# Nanobody Against a BLUF Domain Protein: Reading the Interface Change by Change

The target is a BLUF domain-containing protein from an unclassified Stenotrophomonas: MTVRAVCYISQAVAGLARARVRQIGRGSTDFNRGVNVTGVLLLDVARFLQYFEGPHDGVEAVLERILAAEDHSDVEVLANGSVPRRYFPQWSMRIIPTSASALQHAATTDWSASAADSVQRLAALSPLHRGERGA

The starting nanobody, numbered sequentially from its first residue: EVQLVESGGGLVQPGGSLRLSCTASGMTSDIFGMGWYRQAPGNQRELAATILSTGSTIYADSVKGRFTISRDKNTVYLQMNSLKPEDTAVYYCHLALTLSGRRYAGYWGQGTQVTVSS

Here is the predicted structure of the unmutated complex.
């Protein structure tokens, strides 16, 4: 079974409430679990950047759902291809609030050059990894 | 100019059937997927069924076994059987296209009302 991955960036609708973000997270988790897709969703005040991975048909179903979502527009696929393994197998969809500069840095990464380097940059943005040490 | 023309909605008694259709025209690029989403009053628009260019289908749990999605070229159909009052909603056709480069686009129909009531 090949692992396919997609990364995209998009523009979030203005004034997206925190409650709506939680709804998006719950809905994405349920849907992605049903199609065996895992990944992370970064957001700042204006944009989404999402990486997701899984079987070919599952990844395509998730992409179609992303294109149907009304919480964002201007979807641009940054990477779409095969990866050697899952990088976020523990989450159907992990939402990571982040700064504009961190999201821009992740967006300008050459996703075609190294999936491992790109995934490592996403993992570095996780609040749980930072918070667990400093507690 | 991409256009979506929906038809087939209406009023039906519980246990009845309806068949929705949606024809897409004006595309200059390949269809990635077509599907049906629905929105009941006071609710968010949610997936009912989608069919991808590969022929793969995805259904919401609430409609599995009762609804069947199919596609013939640029027309998508939703056969809705054993309809329940909970299926009452406006049903929207969604078209996803693969554009040039790394871009995708989605388009919505105007919606067709399905009402299941005795």
């Amino acid at each position: 079974m090949t692992v396919r991955a997609v990364c995209y960036i998009s523009q979030a609708v203005a004034g997206l409430a925190r409650a709506r973000v939680r709804q998006i997270g719950r809905g994405s988790t349920d849907f992605n679990r049903g199609v065996n897709v895992t990944g992370v969703l970064l957001l700042d005040v204006a944009r989404f950047l999402q990486y997701f991975e899984g079987p070919h048909d599952g990844v395509e179903a998730v992409l179609e759902r992303i294109l149907a979502a009304e919480d964002h527009s201007d979807v641009e696929v940054l990477a779409n291809g095969s990866v050697p393994r899952r990088y976020f197998p523990q989450w159907s969809m992990r939402i990571i609030p982040t700064s504009a500069s961190a999201l821009q840095h992740a967006a300008t990464t050459d996703w075609s050059a190294s999936a491992a380097d790109s995934v490592q940059r996403l993992a570095a943005l996780s609040p749980l990894h930072r918070g667990e040490r400093g507690a | 100019e991409v256009q979506l023309v929906e038809s087939g909605g209406g009023l039906v008694q519980p246990g009845g059937s309806l068949r929705l259709s949606c024809t897409a025209s004006g595309m200059t690029s390949d269809i990635f997927g077509m599907g049906w989403y629905r929105q009941a009053p006071g609710n968010q628009r949610e997936l009912a069924a989608t069919i991808l260019s590969t022929g793969s289908t995805i259904y919401a749990d609430s409609v599995k076994g009762r609804f069947t999605i199919s596609r013939d070229k640029n027309t998508v159909y939703l056969q809705m059987n054993s309809l329940k009052p909970e299926d009452t909603a406006v049903y929207y056709c969604h078209l996803a296209l693969t554009l040039s480069g790394r871009r995708y686009a989605g388009y919505w129909g105007q919606g067709t009302q399905v009402t299941v009531s005795s």

Nothing here has been made or tested in a laboratory: the structures are computed models, and every effect on binding is a prediction.

## CDR2 against the target's helices

The first design puts valine in place of Thr50, in CDR2 of the binder. Does trading a hydroxyl for a methyl group matter here?

Prediction: the design ranks higher than the starting nanobody and becomes the incumbent. Thr50 only grazes the target's Glu64, while Val50 sits firmly against it. Nearby, the binder's Leu52 gives up its contact with target Ala61. A likely reason for the gain is that valine, being less polar, loses less when it is buried against the carbon chain of Glu64.

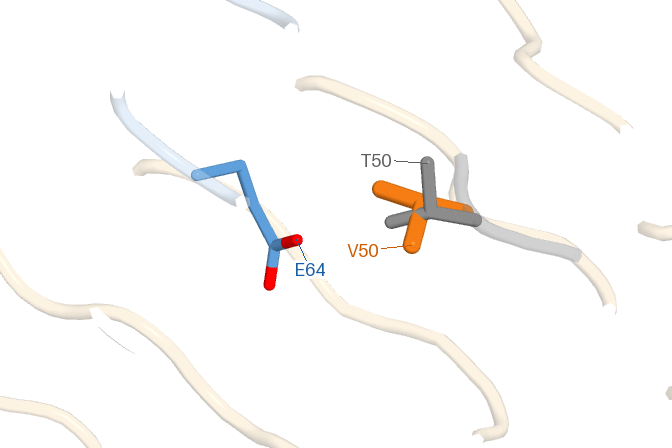
Close-up of valine (orange) in place of Thr50 (gray), with the target's Glu64 in blue. Each close-up shows one of several predicted models, with close polar atoms joined by dashes; a bond that most other predictions lack is treated as absent in the text.

Further along CDR2, the next design has tyrosine in place of Ile58. What does a larger, aromatic side chain do at this position?

Prediction: the change is harmless but no help, ranking level with the incumbent, which keeps Ile58. The isoleucine rests against Phe31 and Ala61 of the target. The tyrosine keeps Ala61, exchanges Phe31 for Val35 and Asp57, and adds a hydrogen bond to the backbone of Asp57. Perhaps the new contacts simply offset the lost one.

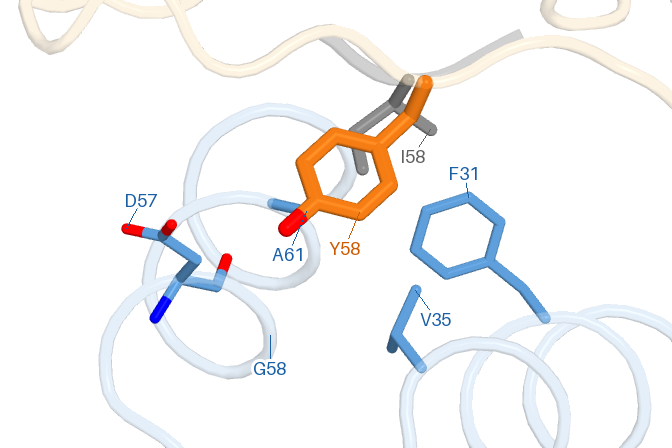
Close-up of tyrosine in place of Ile58, with target residues Phe31, Val35, Asp57, Gly58 and Ala61.

## CDR1 and CDR3 along the Glu64 helix

Now CDR1: threonine in place of Phe32. Can a small, partly polar side chain stand in for an aromatic ring?

Prediction: this design ranks lower, and Phe32 stays. The phenylalanine lies against Glu60, Leu63 and Glu64 on the target helix, whereas Thr32 makes no lasting contact with the target at all. The probable cause is size, since threonine has far less nonpolar surface to offer.

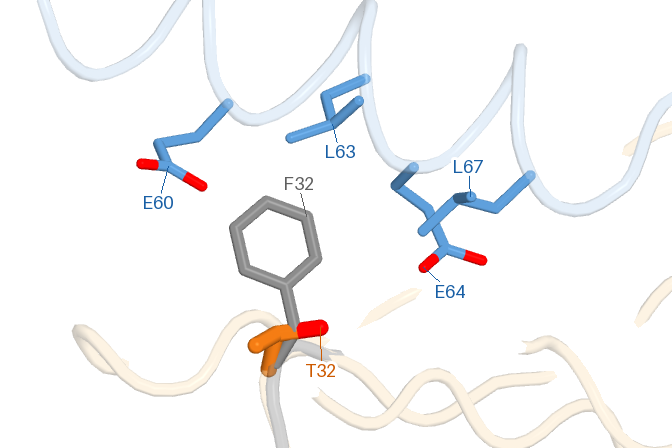
Close-up of threonine in place of Phe32, with target residues Glu60, Leu63, Glu64 and Leu67.

In CDR3, methionine in place of His94 swaps a polar ring for a flexible, nonpolar chain. How does the incumbent respond?

Prediction: the change is strongly harmful and is not kept. His94 forms a hydrogen bond with target Glu64 and also rests against Leu67 and Ala68. For Met94 the model offers no placement that can be trusted, so its contacts cannot be read. One plausible factor is that methionine is a poor hydrogen-bonding partner for Glu64.

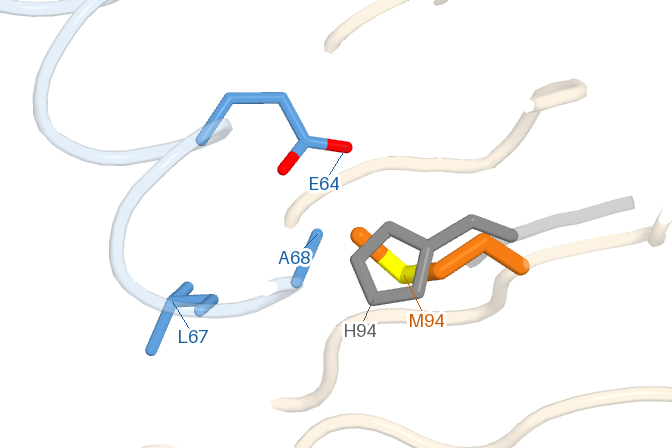
Close-up of methionine in place of His94, with target residues Glu64, Leu67 and Ala68.

The same CDR3 position is changed again, this time to tyrosine in place of His94. Does a ring that can still form hydrogen bonds fare differently?

Prediction: it is expected to bind much more weakly than the incumbent, so His94 remains. The histidine's hydrogen bond with target Glu64 and its contacts with Leu67 and Ala68 are the features at stake, and again the model cannot settle on a believable position for the new side chain. Because tyrosine can form hydrogen bonds, losing that ability cannot be the whole story at this position; its greater bulk may be the trouble here.

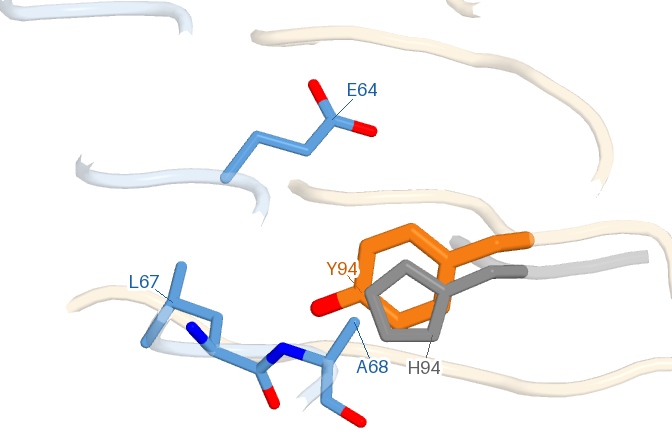
Close-up of tyrosine in place of His94, with target residues Glu64, Leu67 and Ala68.

Also in CDR3, leucine in place of Tyr104 removes the aromatic ring and its hydroxyl. Are they needed?

Prediction: apparently not, as this design ranks about the same as the incumbent, though it does not replace it. Tyr104 rests against Leu63, Leu67 and Val77 of the target, and Leu104 touches the same three. It also gains a backbone-to-backbone hydrogen bond with Val75. The match suggests that a sizeable nonpolar surface counts for more here than aromaticity.

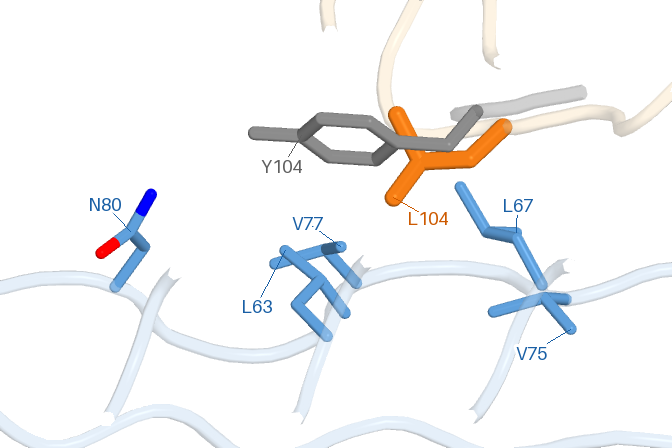
Close-up of leucine in place of Tyr104, with target residues Leu63, Leu67, Val75, Val77 and Asn80.

Back in CDR1, consider asparagine in place of Phe32. What does a small and fully polar side chain do there?

Prediction: the design ranks far lower, and the incumbent keeps its phenylalanine. Where Phe32 lies against target residues Glu60, Leu63 and Glu64, Asn32 has only a fleeting touch on Glu60 and Leu63. The binder's Leu52 also loses its contact with Glu64. As with threonine, the shortage of nonpolar surface is the likely problem, and asparagine is the more polar of the two.

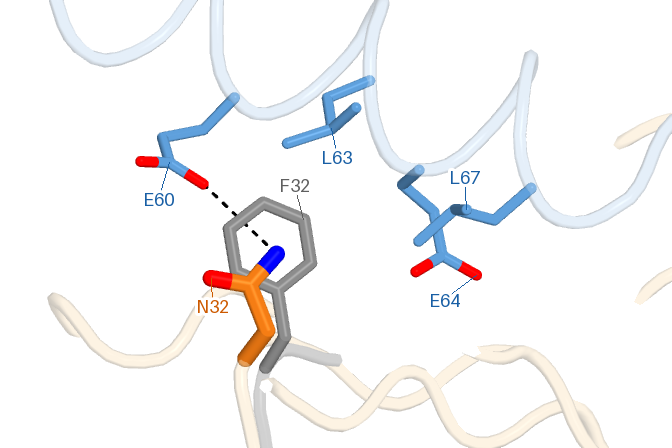
Close-up of asparagine in place of Phe32, with target residues Glu60, Leu63, Glu64 and Leu67.

## The center of CDR2 and the tip of CDR3

At the center of CDR2, phenylalanine in place of Leu52 exchanges one nonpolar side chain for a larger, aromatic one. Is there anything to gain?

Prediction: yes, the change is helpful, and Phe52 joins Val50 in the new incumbent. Both the old and new side chains rest against Glu60 and Glu64 of the target. Around them, the binder's Tyr37 now lies against Glu64, Thr54 hydrogen-bonds with Glu60, and Tyr104 gains a backbone-to-backbone hydrogen bond with Val75, while Ser56 loses its hydrogen bond with Asp57. The ring's larger nonpolar surface may account for part of the gain.

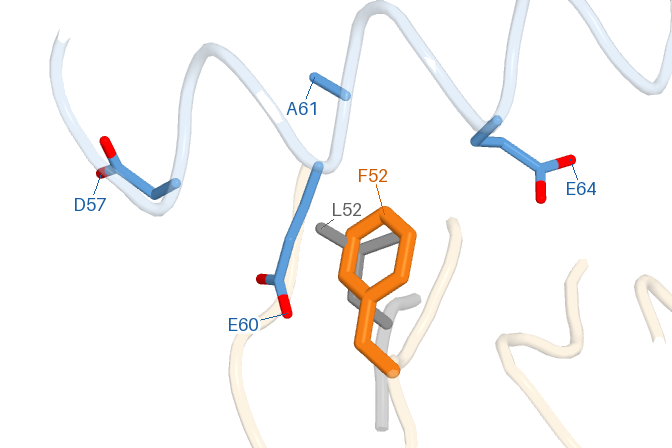
Close-up of phenylalanine in place of Leu52, with target residues Asp57, Glu60, Ala61 and Glu64.

At the tip of CDR3, the next design has asparagine in place of Tyr104. Can a short polar side chain hold this spot?

Prediction: the change is strongly harmful, and Tyr104 stays. In the incumbent, this tyrosine rests against target residues Leu63, Leu67 and Val77 and pairs through its backbone with Val75. Asn104 merely brushes Val75. The binder's Arg102 loses its backbone-to-backbone hydrogen bond with Val77, although Leu99 gains contact with that residue. A small polar group is probably a poor match for so nonpolar a patch.

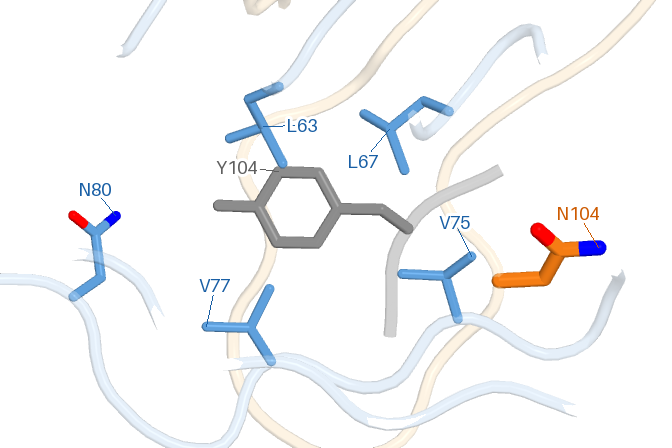
Close-up of asparagine in place of Tyr104, with target residues Leu63, Leu67, Val75, Val77 and Asn80.

One design makes three changes at once: threonine in place of Phe32 in CDR1, aspartate in place of Phe52 in CDR2, and serine in place of His94 in CDR3. What becomes of the incumbent?

Prediction: it is expected to bind far more weakly, and none of the three is kept. Phe32 touches target residues Glu60, Leu63, Glu64 and Leu67; Phe52 lies against Glu60 and Glu64; His94 hydrogen-bonds with Glu64 and rests against Leu67 and Ala68. No reliable placement emerges for any of the replacements. Aspartate's negative charge would be unwelcome near two glutamates, but the combined result cannot show how much each change contributes.

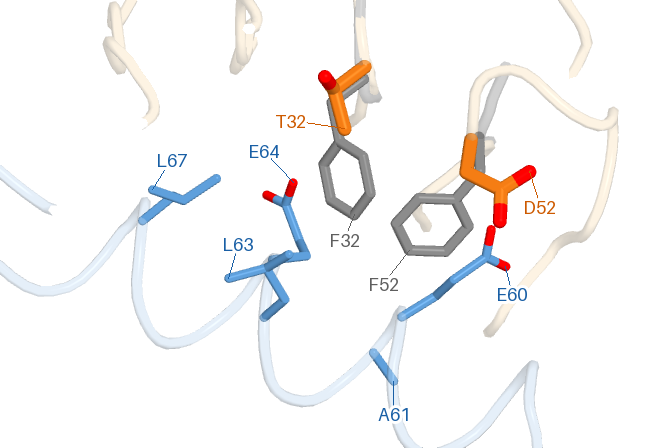
Close-up of threonine in place of Phe32 and aspartate in place of Phe52, with the variant laid onto the earlier design's pose and target residues Glu60, Ala61, Leu63, Glu64 and Leu67.

In CDR2, threonine in place of Val50 restores the starting residue, now beside Phe52. Does the incumbent still depend on valine?

Prediction: this design ranks lower, so Val50 is retained. Yet both side chains sit against the target's Glu64, and no other contact is seen to shift. The contacts therefore do not explain the drop; threonine's greater polarity is a possible cause, no more.

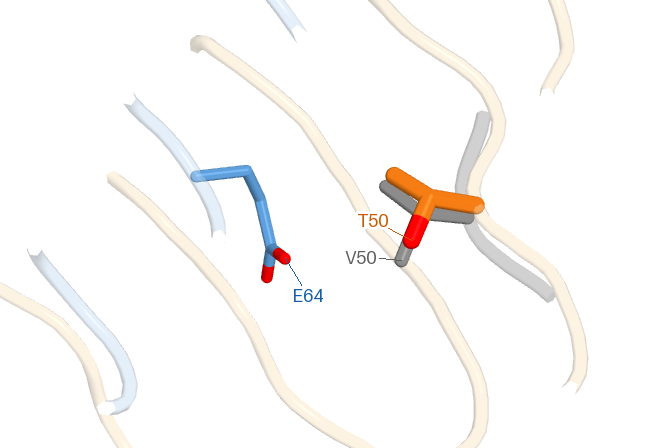
Close-up of threonine in place of Val50, with the target's Glu64.

At the tip of CDR3, valine in place of Tyr104 is nonpolar but short. Is being nonpolar enough?

Prediction: no, the design ranks far lower and Tyr104 stays. Val104 keeps its contacts with target residues Leu67 and Val77, adds one with Val75, and preserves the backbone-to-backbone hydrogen bond there. It no longer reaches Leu63, and the binder's Tyr37 loses its contact with Glu64. Side-chain size seems to be what is missing, in keeping with the larger leucine having matched tyrosine in an earlier incumbent.

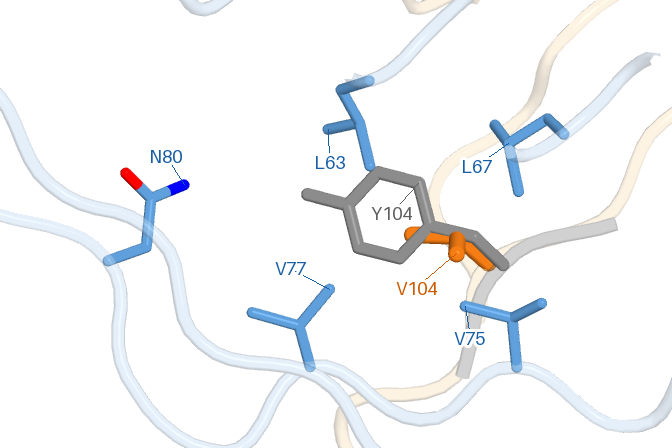
Close-up of valine in place of Tyr104, with target residues Leu63, Leu67, Val75, Val77 and Asn80.

## Arg102 and the target's strand

Still in CDR3, glycine in place of Arg102 removes the side chain altogether. How much rests on it?

Prediction: a great deal, for the change is strongly harmful and is not carried forward. Arg102 forms a salt bridge with target Glu76, lies against it, and makes a backbone-to-backbone hydrogen bond with Val77. Gly102 has only a slight touch on Val77. Elsewhere in the binder, Tyr37 loses contact with Glu64, Thr54 its hydrogen bond with Glu60, and Tyr104 its backbone bond with Val75, while Leu47 gains contact with Phe31. Loss of the positive charge facing Glu76 is a likely contributor.

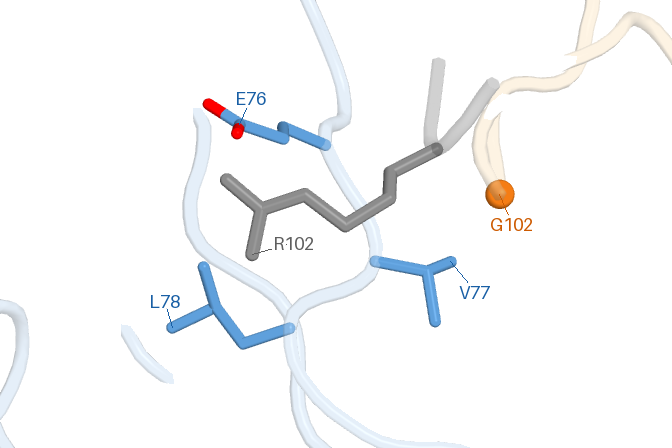
Close-up of glycine in place of Arg102, with target residues Glu76, Val77 and Leu78.

What if the side chain is kept long but its charge is reversed, with glutamate in place of Arg102?

Prediction: the design is expected to bind far more weakly than the incumbent, which keeps its arginine. Glu102 retains the backbone-to-backbone hydrogen bond with target Val77 but loses both the salt bridge and the contact with Glu76. The binder's Thr54 also drops its hydrogen bond with Glu60. Two negative charges close together probably repel each other, and the surviving backbone bond does not make up for it.

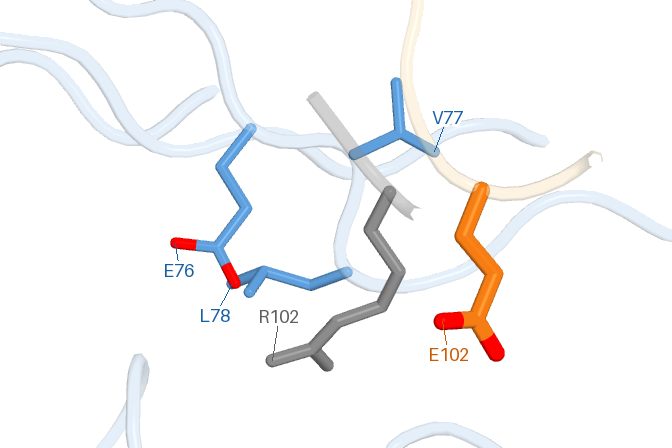
Close-up of glutamate in place of Arg102, with target residues Glu76, Val77 and Leu78.

## CDR1 and CDR2 together

Another design combines three changes: glycine in place of Ser29 and serine in place of Gly33, both in CDR1, with tyrosine in place of Ile58 in CDR2. How does the set perform?

Prediction: the set is helpful, and all three changes enter the new incumbent. Position 29 has no lasting contact with the target before or after. Ser33 gains a hydrogen bond with target Glu64, and Tyr58 touches Phe31, Val35 and Ala61, where Ile58 reached only Ala61. In exchange, the binder's Phe32 loses contact with Glu60 and Glu64, and Thr54 its hydrogen bond with Glu60. The new contacts may outweigh those losses, but the credit cannot be divided among the three, and tyrosine at 58 made no difference by itself in an earlier incumbent.

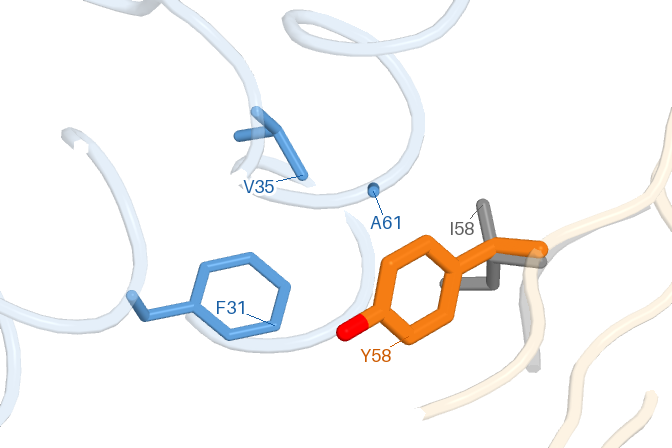
Close-up of tyrosine in place of Ile58, one of this design's three changes, with target residues Phe31, Val35 and Ala61.

In CDR2 of this incumbent, threonine in place of Val50 is tried once more. Does the choice between them still matter?

Prediction: hardly, since the two rank about the same, and the incumbent keeps Val50. Either side chain sits against the target's Glu64. The contacts do not reveal why threonine costs nothing here after ranking lower before; the preference for valine seems to depend on the surrounding residues.

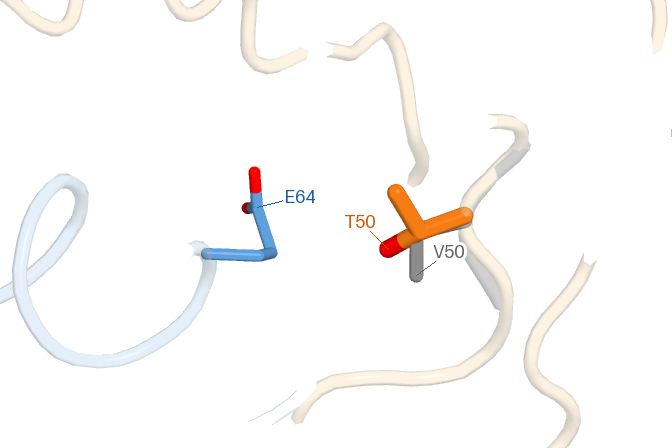
Close-up of threonine in place of Val50, with the target's Glu64.

## The best design as a whole

The overall best is the incumbent that carries Gly29, Ser33, Val50, Phe52 and Tyr58, and it ranks far higher than the starting nanobody. Its modelled interface is a confident one, though whether it binds in reality is unknown.

The best nanobody: EVQLVESGGGLVQPGGSLRLSCTASGMTGDIFSMGWYRQAPGNQRELAAVIFSTGSTYYADSVKGRFTISRDKNTVYLQMNSLKPEDTAVYYCHLALTLSGRRYAGYWGQGTQVTVSS

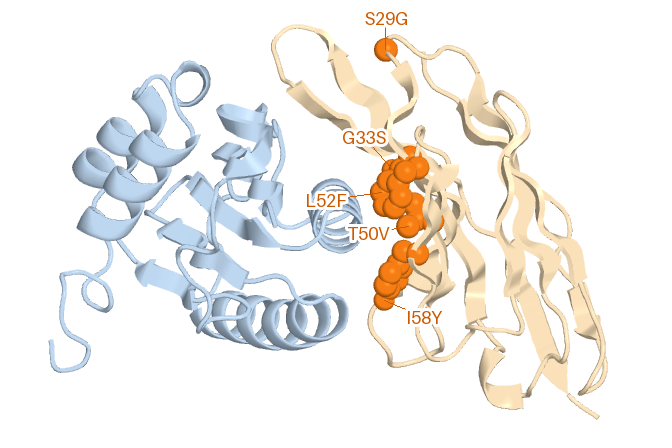
The whole final complex, with the target in pale blue, the binder in pale orange, and the side chains that differ from the start as orange spheres.

## What this target wants from a binder

The predictions favor a binder that lays nonpolar side chains along the target's Glu60 to Ala68 helix while meeting its acidic residues with suitable partners.

Position 32 favors a large nonpolar side chain such as phenylalanine; threonine ranks lower and asparagine far lower. At 52, phenylalanine is favored over leucine. Aspartate there failed only alongside two other changes, so its own cost is unknown, though a negative charge near Glu60 and Glu64 looks unwise. Position 50 accepts valine or threonine, with valine ahead in some settings and level in another. Position 58 tolerates isoleucine or tyrosine, and tyrosine belongs to a helpful set, as does Ser33 with its hydrogen bond to Glu64; neither has been shown to help alone.

In CDR3, His94 is the side chain to keep: it combines a hydrogen bond to Glu64 with contacts to Leu67 and Ala68, and neither methionine nor tyrosine replaces it. Position 104 wants nonpolar bulk that covers Leu63, Leu67 and Val77. Tyrosine and leucine supply it, while valine and asparagine fall far short. Position 102 wants the positive charge of arginine opposite Glu76, and both glycine and glutamate are costly.

What the predictions advise against, then, is small or polar side chains at 32 and 104, any tested substitute for His94, and the loss or reversal of charge at 102.